User: The target is PhoU, a phosphate-specific transport system accessory protein from Bacillota, possibly just one domain of it. The binder is a 64-residue minibinder.

Target sequence: MVIQTKFLKQLQQLELKMTEMGQSCLKGLSLCKHSLYDGDKVLTQEVDELHEEVSTLSRDCDQNCMRILLLQAPVAKDLRRITVATNTVRDLTRIMDQEKEVASLIREMDHSANSEIHDSIAELFMVAKGMISNALNAYMSRDEQVAQDVIKMDDKADAAYLATKNFYTDKLAAKVDDPGNLVNLLLVGKYLERICDHAGNIARWVLYQKSGILESED

Starting binder: HDPFVIEFQIRRLEKMAPANPPAAEEILRRIRAGELTIPEIVRELQEFFRRNADRSPELRALLQ

Backbone model:
């Protein structure tokens, strides 16, 4: 009979909480999108609630990682596995932080902002959703090919953000009467690009766990 | 040798540091100076925890 160690049980519990965090990030992104396009600002309150849930899960994950490392003394590949898990938790938390910032920006906009949303914003939402979903899948399944595909999607996110930046820069330079919505839409685009960056980082952690080498794309 | 494991250990140390800031700063200085291997860093952090857990409610909770 094989006796399962406390280490393996705690690692399994950690991965369950990371799945919950990832699902909350996907739900929060969807709520941000619908709040922006449908003008239903009540949905931003649910984003704030998801942020609190993710923050609680993050703290619990951090404490469990600390307990494992200080009490069970994992070495070699187990130490790298915990290192990857902790950094993935941080990236998921950062995604939810950015979604809360997007929700805050949406609450500042009036309904007239809908006519000012450039198509690149919709593209950023779509890419961010795909990157988060696939990064979580790559992490949970240890799938290097899916991780590589996520990293390639970052090029689409960068291109969409460049389009966002150029469009709103040109609109603001053209002397507008009420620039507040345009500035907030530009900032929404930036936060969506940062969400994509964090999802890409999760995919890079999957590759690092396998190889012991993390490649920077800066 | 693995900079990401080292960075992770630094973050662990920073979370524990309030329990004994002078001792934590000395360990951090040795890590940054390259004086410690990864196994030595892990041991230093475990020893720091063992010696200082009673000084912090957060660290005491980890003994559960």
């Amino acid at each position: 009979m094989v006796i399962q160690t406390k280490f393996l049980k705690q690692l399994q519990q950690l991965e369950l909480k990371m799945t919950e965090m990832g699902q909350s990030c996907l739900k929060g992104l969807s709520l941000c999108k619908h709040s922006l396009y449908d003008g239903d600002k009540v949905l931003t309150q649910e984003v704030d609630e998801l942020h609190e849930e993710v923050s609680t899960l993050s703290r619990d994950c951090d404490q469990n990682c600390m307990r494992i490392l200080l009490l069970q003394a994992p070495v070699a590949k187990d130490l790298r596995r915990i290192t990857v898990a902790t950094n993935t938790v941080r990236d998921l938390t950062r995604i939810m932080d950015q979604e809360k910032e997007v929700a805050s920006l949406i609450r500042e906009m009036d309904h007239s902002a809908n006519s000012e949303i450039h198509d690149s914003i919709a593209e950023l939402f779509m890419v961010a959703k795909g990157m988060i979903s696939n990064a979580l899948n790559a992490y949970m399944s240890r799938d290097e090919q899916v991780a590589q595909d996520v990293i390639k999607m970052d090029d689409k996110a960068d291109a969409a953000y460049l389009a966002t930046k150029n469009f709103y820069t040109d609109k603001l330079a053209a002397k507008v009467d009420d620039p507040g919505n345009l500035v907030n839409l530009l900032l929404v685009g930036k936060y969506l690009e940062r969400i994509c960056d964090h999802a890409g980082n999760i995919a890079r952690w999957v590759l690092y766990q396998k190889s012991g080498i993390l490649e920077s794309e800066d | 040798h693995d900079p990401f494991v080292i960075e992770f250990q630094i973050r662990r140390l920073e979370k524990m540091a309030p329990a004994n800031p002078p001792a934590a700063e000395e360990i951090l200085r040795r890590i940054r100076a390259g004086e410690l291997t990864i196994p030595e860093i892990v041991r230093e952090l475990q020893e720091f925890f063992r010696r200082n857990a009673d000084r912090s409610p957060e660290l005491r909770a980890l003994l559960q």

What is the site like?

Reply: It is mostly helical. Target residues Met66, Leu69, Leu70, Leu71 and Leu79 offer nonpolar surface, alongside Trp205, Tyr208 and the loop residue Leu214. Asp62, Arg67 and Arg90 add charge. All structures and binding effects here are computed predictions, with no experimental measurements behind them.

User: Each candidate is compared with the template, the best design so far. What does L62P do in the binder's fourth helix?

Reply: It scores below the template. Neither has a reliable pose, so contacts cannot explain the difference, though proline may disturb the helix.

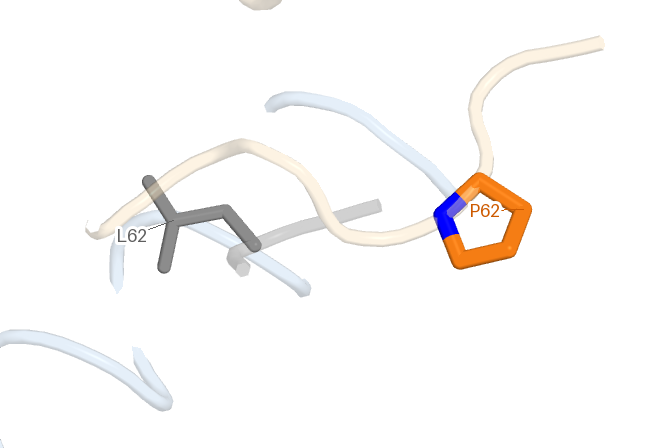
L62P, with the old binder overlaid on the new pose, the old side chain gray, the new one orange, and no target residue (blue in close-ups) near enough to draw. In every panel, a dashed line is a polar contact in that particular model; a bond that most other predictions lack is treated as absent in the text.

User: And L62N?

Reply: This candidate is predicted to bind worse, and its placement is also uncertain. Both replacements remove leucine's branched nonpolar side chain, which may be their shared cost.

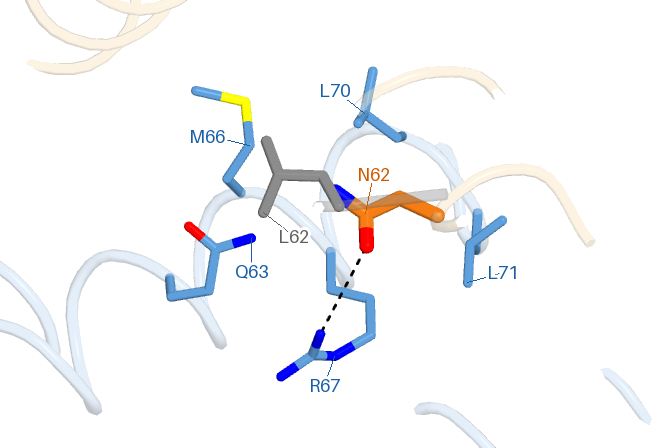
L62N with target Gln63, Met66, Arg67, Leu70 and Leu71.

User: What about Q46F in the third helix?

Reply: The modelled interface deteriorates. An aromatic ring replaces an amide that can form hydrogen bonds, but without a dependable pose no particular contact can be blamed.

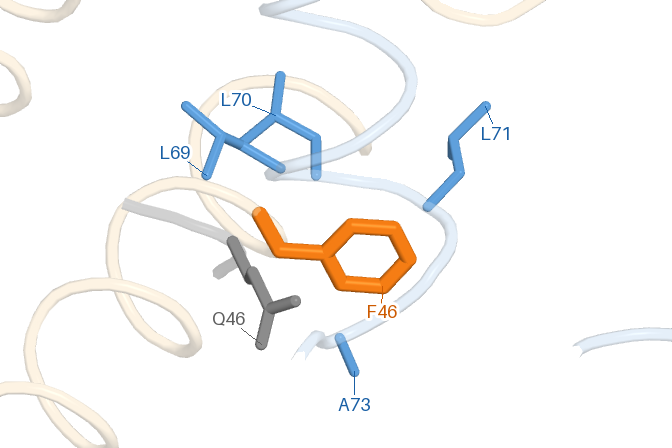
Q46F with target Leu69, Leu70, Leu71 and Ala73.

User: How does F4S in the first helix fare?

Reply: It scores below the template. Serine offers much less nonpolar surface than phenylalanine, although the docking is too uncertain to show what is lost.

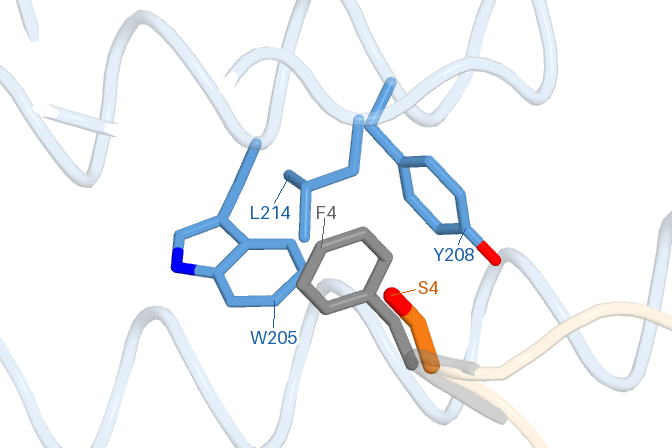
F4S with target Trp205, Tyr208 and Leu214.

User: And M16I, further along that helix?

Reply: Predicted binding is essentially unchanged. One nonpolar side chain replaces another, the pose stays unresolved, and the starting design remains the template.

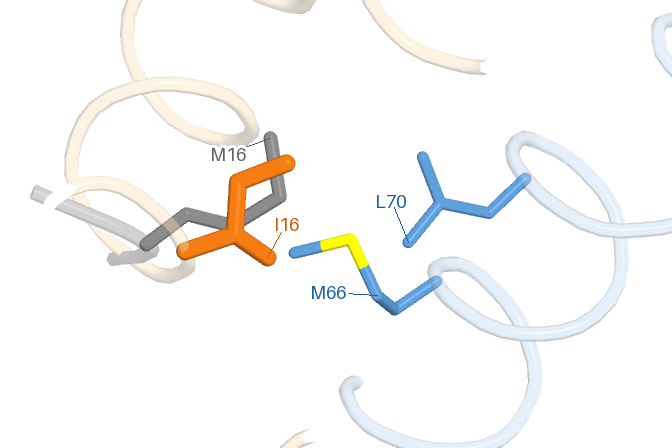
M16I with target Met66 and Leu70.

User: What does A53V do in the loop after the third helix?

Reply: The modelled interface improves greatly, and this becomes the template. The binder now has a credible pose, yet its Val53 makes no consistent contact with the target. The effect may be indirect, perhaps through valine's bulk steadying the binder's own fold.

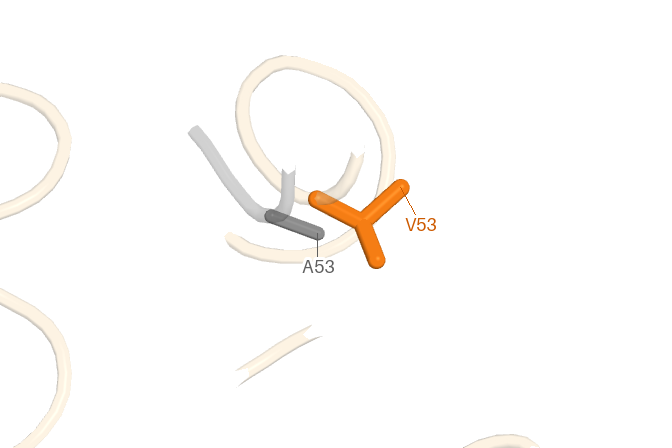
A53V, with no target residue near enough to draw.

User: What happens with F48Y in the third helix?

Reply: It is predicted to bind worse. Neither ring has a lasting contact with the target, but binder Gln46 loses its packing against target Ala73. The added hydroxyl might shift the helix.

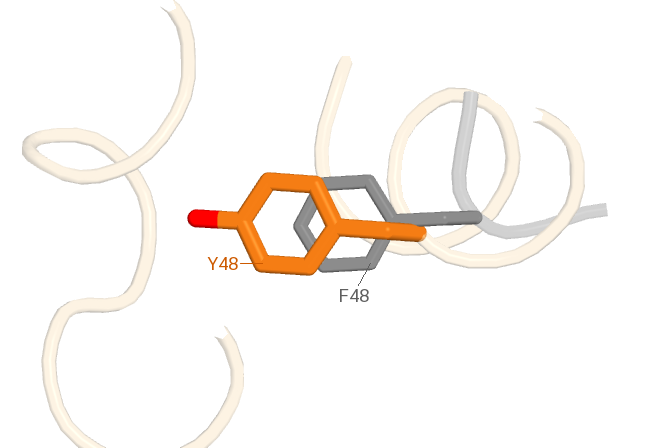
F48Y, with no target residue near enough to draw.

User: And its neighbor, with F49I?

Reply: That candidate scores far below the template. Binder Phe49 rests against target Leu70, and with isoleucine the complex no longer has a trustworthy pose. Since both are nonpolar, the ring's reach or flat shape probably matters.

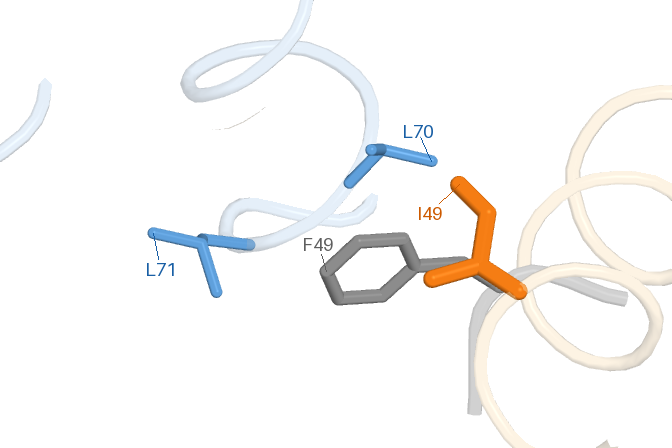
F49I with target Leu70 and Leu71.

User: What does F4S do on the current template?

Reply: The modelled interface deteriorates sharply. Binder Phe4 sits against target Trp205, Tyr208 and Leu214, while serine keeps the aromatic partners but loses Leu214. Target Leu69 also trades its contact with binder Val42 for one with Gln9. Serine seems too small and polar to fill this patch.

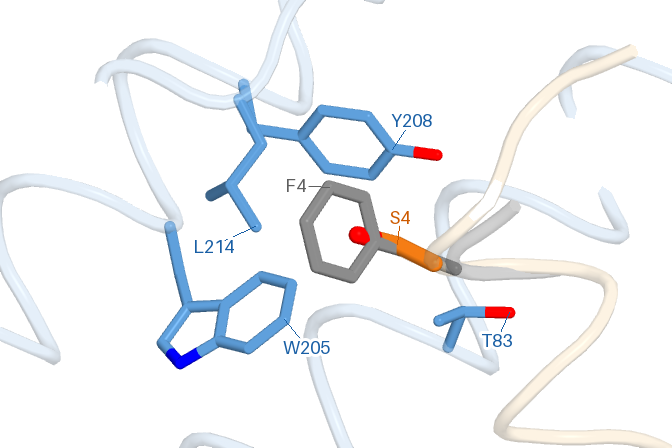
F4S with target Thr83, Trp205, Tyr208 and Leu214.

User: What about Q9L in the first helix?

Reply: It is predicted to bind far better and is carried forward with A53V. Binder Gln9 only grazes target Leu79, whereas Leu9 nestles against Leu69, plausibly a better match for that greasy surface. Binder Phe49 also gains target Leu71, and binder Gln46 exchanges its Ala73 contact for a hydrogen bond to the target's Gln72 backbone.

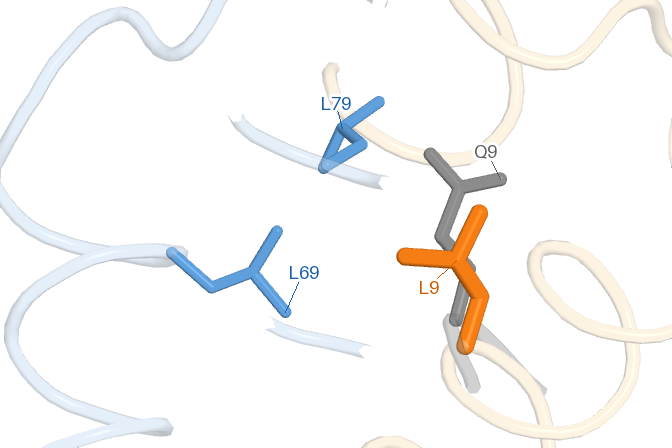
Q9L with target Leu69 and Leu79.

User: And L13G, one turn along?

Reply: It scores about level with the template, which stays in place. Neither leucine nor glycine consistently touches the target here. Binder Phe8 loses contact with target Leu69, at no evident cost.

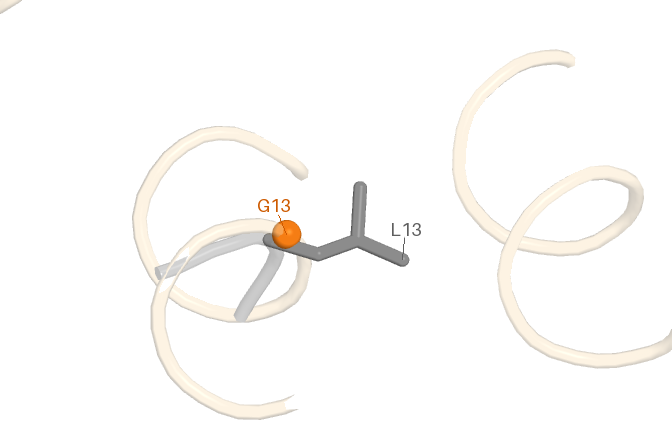
L13G, with no target residue near enough to draw.

User: How do R12F, Q46Y and F49D fare together?

Reply: The candidate scores far below the template, and its pose becomes unreliable. In the template, binder Arg12 lies against target Met66 and Leu69. Binder Gln46 touches Leu70 and hydrogen-bonds to the Leu69 and Gln72 backbones, while Phe49 covers Leu70 and Leu71. Aspartate's charge would suit those leucines poorly, but no single replacement can be blamed.

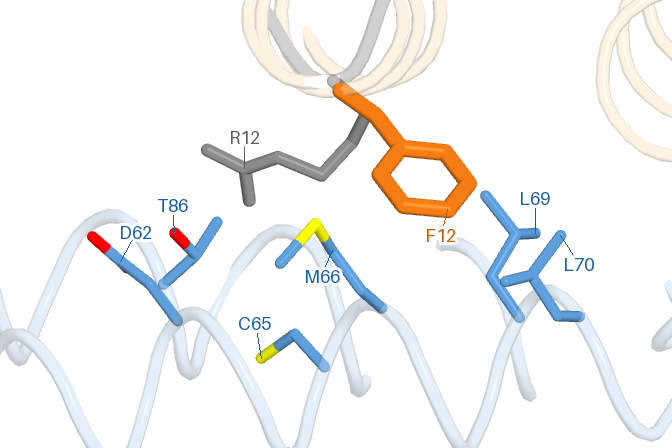
R12F with target Asp62, Cys65, Met66, Leu69, Leu70 and Thr86.

User: What about L45G, F49Q and L62Y?

Reply: Predicted binding is much worse. At binder position 45, glycine brushes only target Leu70, where leucine also brushes Leu69. Gln49 keeps Leu70 but loses Leu71. Tyr62 packs against Leu70 in place of Arg67, retaining Gln63, Met66 and its backbone hydrogen bond to Arg67.

Binder Arg12 gains a salt bridge with target Asp62, and another backbone bond to Arg67 moves from binder Ala61 to Gln64. Thinner nonpolar packing may outweigh these gains, though the replacements' effects cannot be separated.

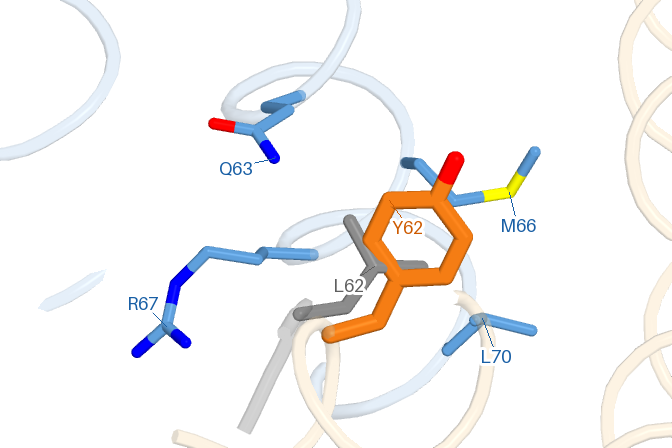
L62Y with target Gln63, Met66, Arg67 and Leu70.

User: And H1S, R12Q and L13G together?

Reply: The modelled interface improves, and all three enter the template. Binder positions 1, in the opening loop, and 13 make no lasting target contact before or after. Gln12 lies against target Met66 and Leu69 just as arginine does. Binder Phe8 gains target Cys65, while binder Gln46 loses its bond to Gln72.

Removing a positive charge beside nonpolar residues may help. L13G alone makes little difference, but neither H1S nor R12Q is isolated, so the credit belongs to the group.

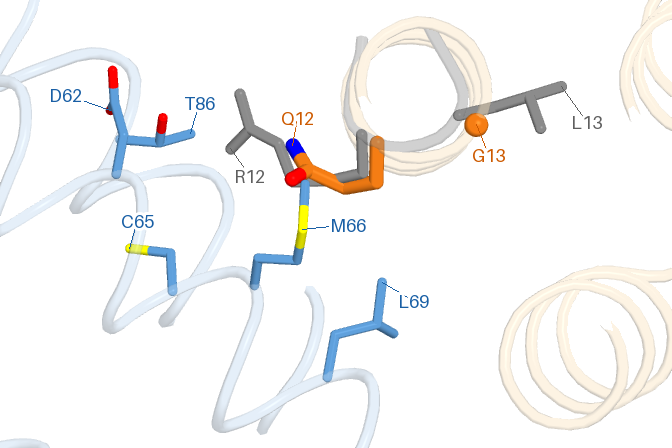
R12Q and L13G with target Asp62, Cys65, Met66, Leu69 and Thr86.

User: What do Q12M, M16F and L62A do?

Reply: This combination is predicted to bind far worse. Binder Met12 retains target Met66 and Leu69, but Phe16 keeps only Met66, losing methionine's contact with Leu70. Ala62 loses Gln63 while keeping Met66 and the backbone bond to Arg67.

Elsewhere on the binder, Gln46 loses target Leu70, Phe49 shifts from Leu71 to Met66, Lys15 shifts from Met66 to Asp62, and Arg11 gains a hydrogen bond to Asn87. Poorer coverage of Leu70 and Leu71 is a plausible cause, without singling out any replacement.

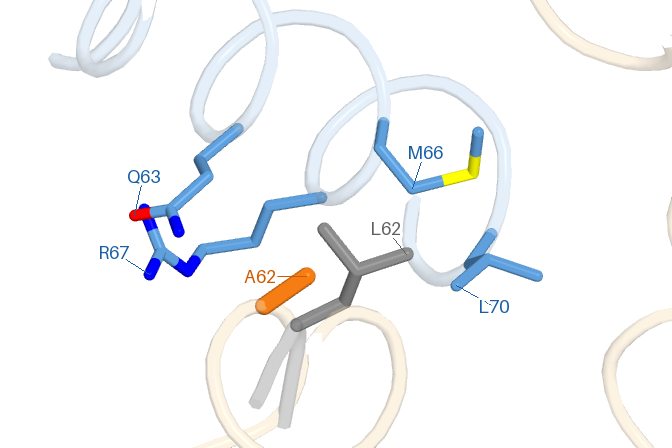
L62A with target Gln63, Met66, Arg67 and Leu70.

User: Which design is best overall?

Reply: The one carrying H1S, Q9L, R12Q, L13G and A53V. It scores far above the starting design, and its interface is predicted with confidence.

Final binder: SDPFVIEFLIRQGEKMAPANPPAAEEILRRIRAGELTIPEIVRELQEFFRRNVDRSPELRALLQ

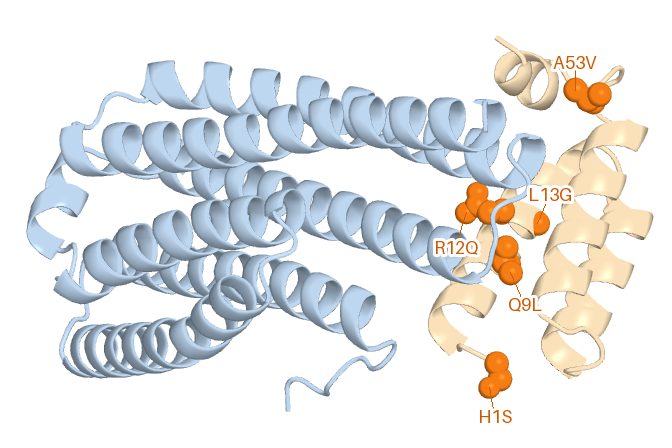
The final complex, with the target pale blue, the binder pale orange and side chains that differ from the start as orange spheres.

User: What does this target want from a binder?

Reply: The predictions favor broad nonpolar coverage. The clearest evidence supports phenylalanine at binder position 4 against target Trp205, Tyr208 and Leu214, leucine at 9 against Leu69, and phenylalanine at 49 against Leu70 and Leu71. Valine is favored at 53, apparently indirectly.

Binder Phe8, Gln12, Met16, Val42 and Leu62 extend the packing, mainly around target Met66 and Leu69. Polar contacts border it: binder Asp2 with Tyr208, Lys15 with Asp62, Gln46 with the Leu69 backbone, and the backbones of Ala61 and Leu62 with Arg67. These are modelled contacts whose individual value is less certain. Binder Arg11 lies near the like-charged target Arg90, a possible but untested weakness.

The predictions argue against serine at binder position 4, tyrosine at 48 and giving up the ring at 49, even for isoleucine. More tentatively, they disfavor aromatics at 46 and replacing Leu62.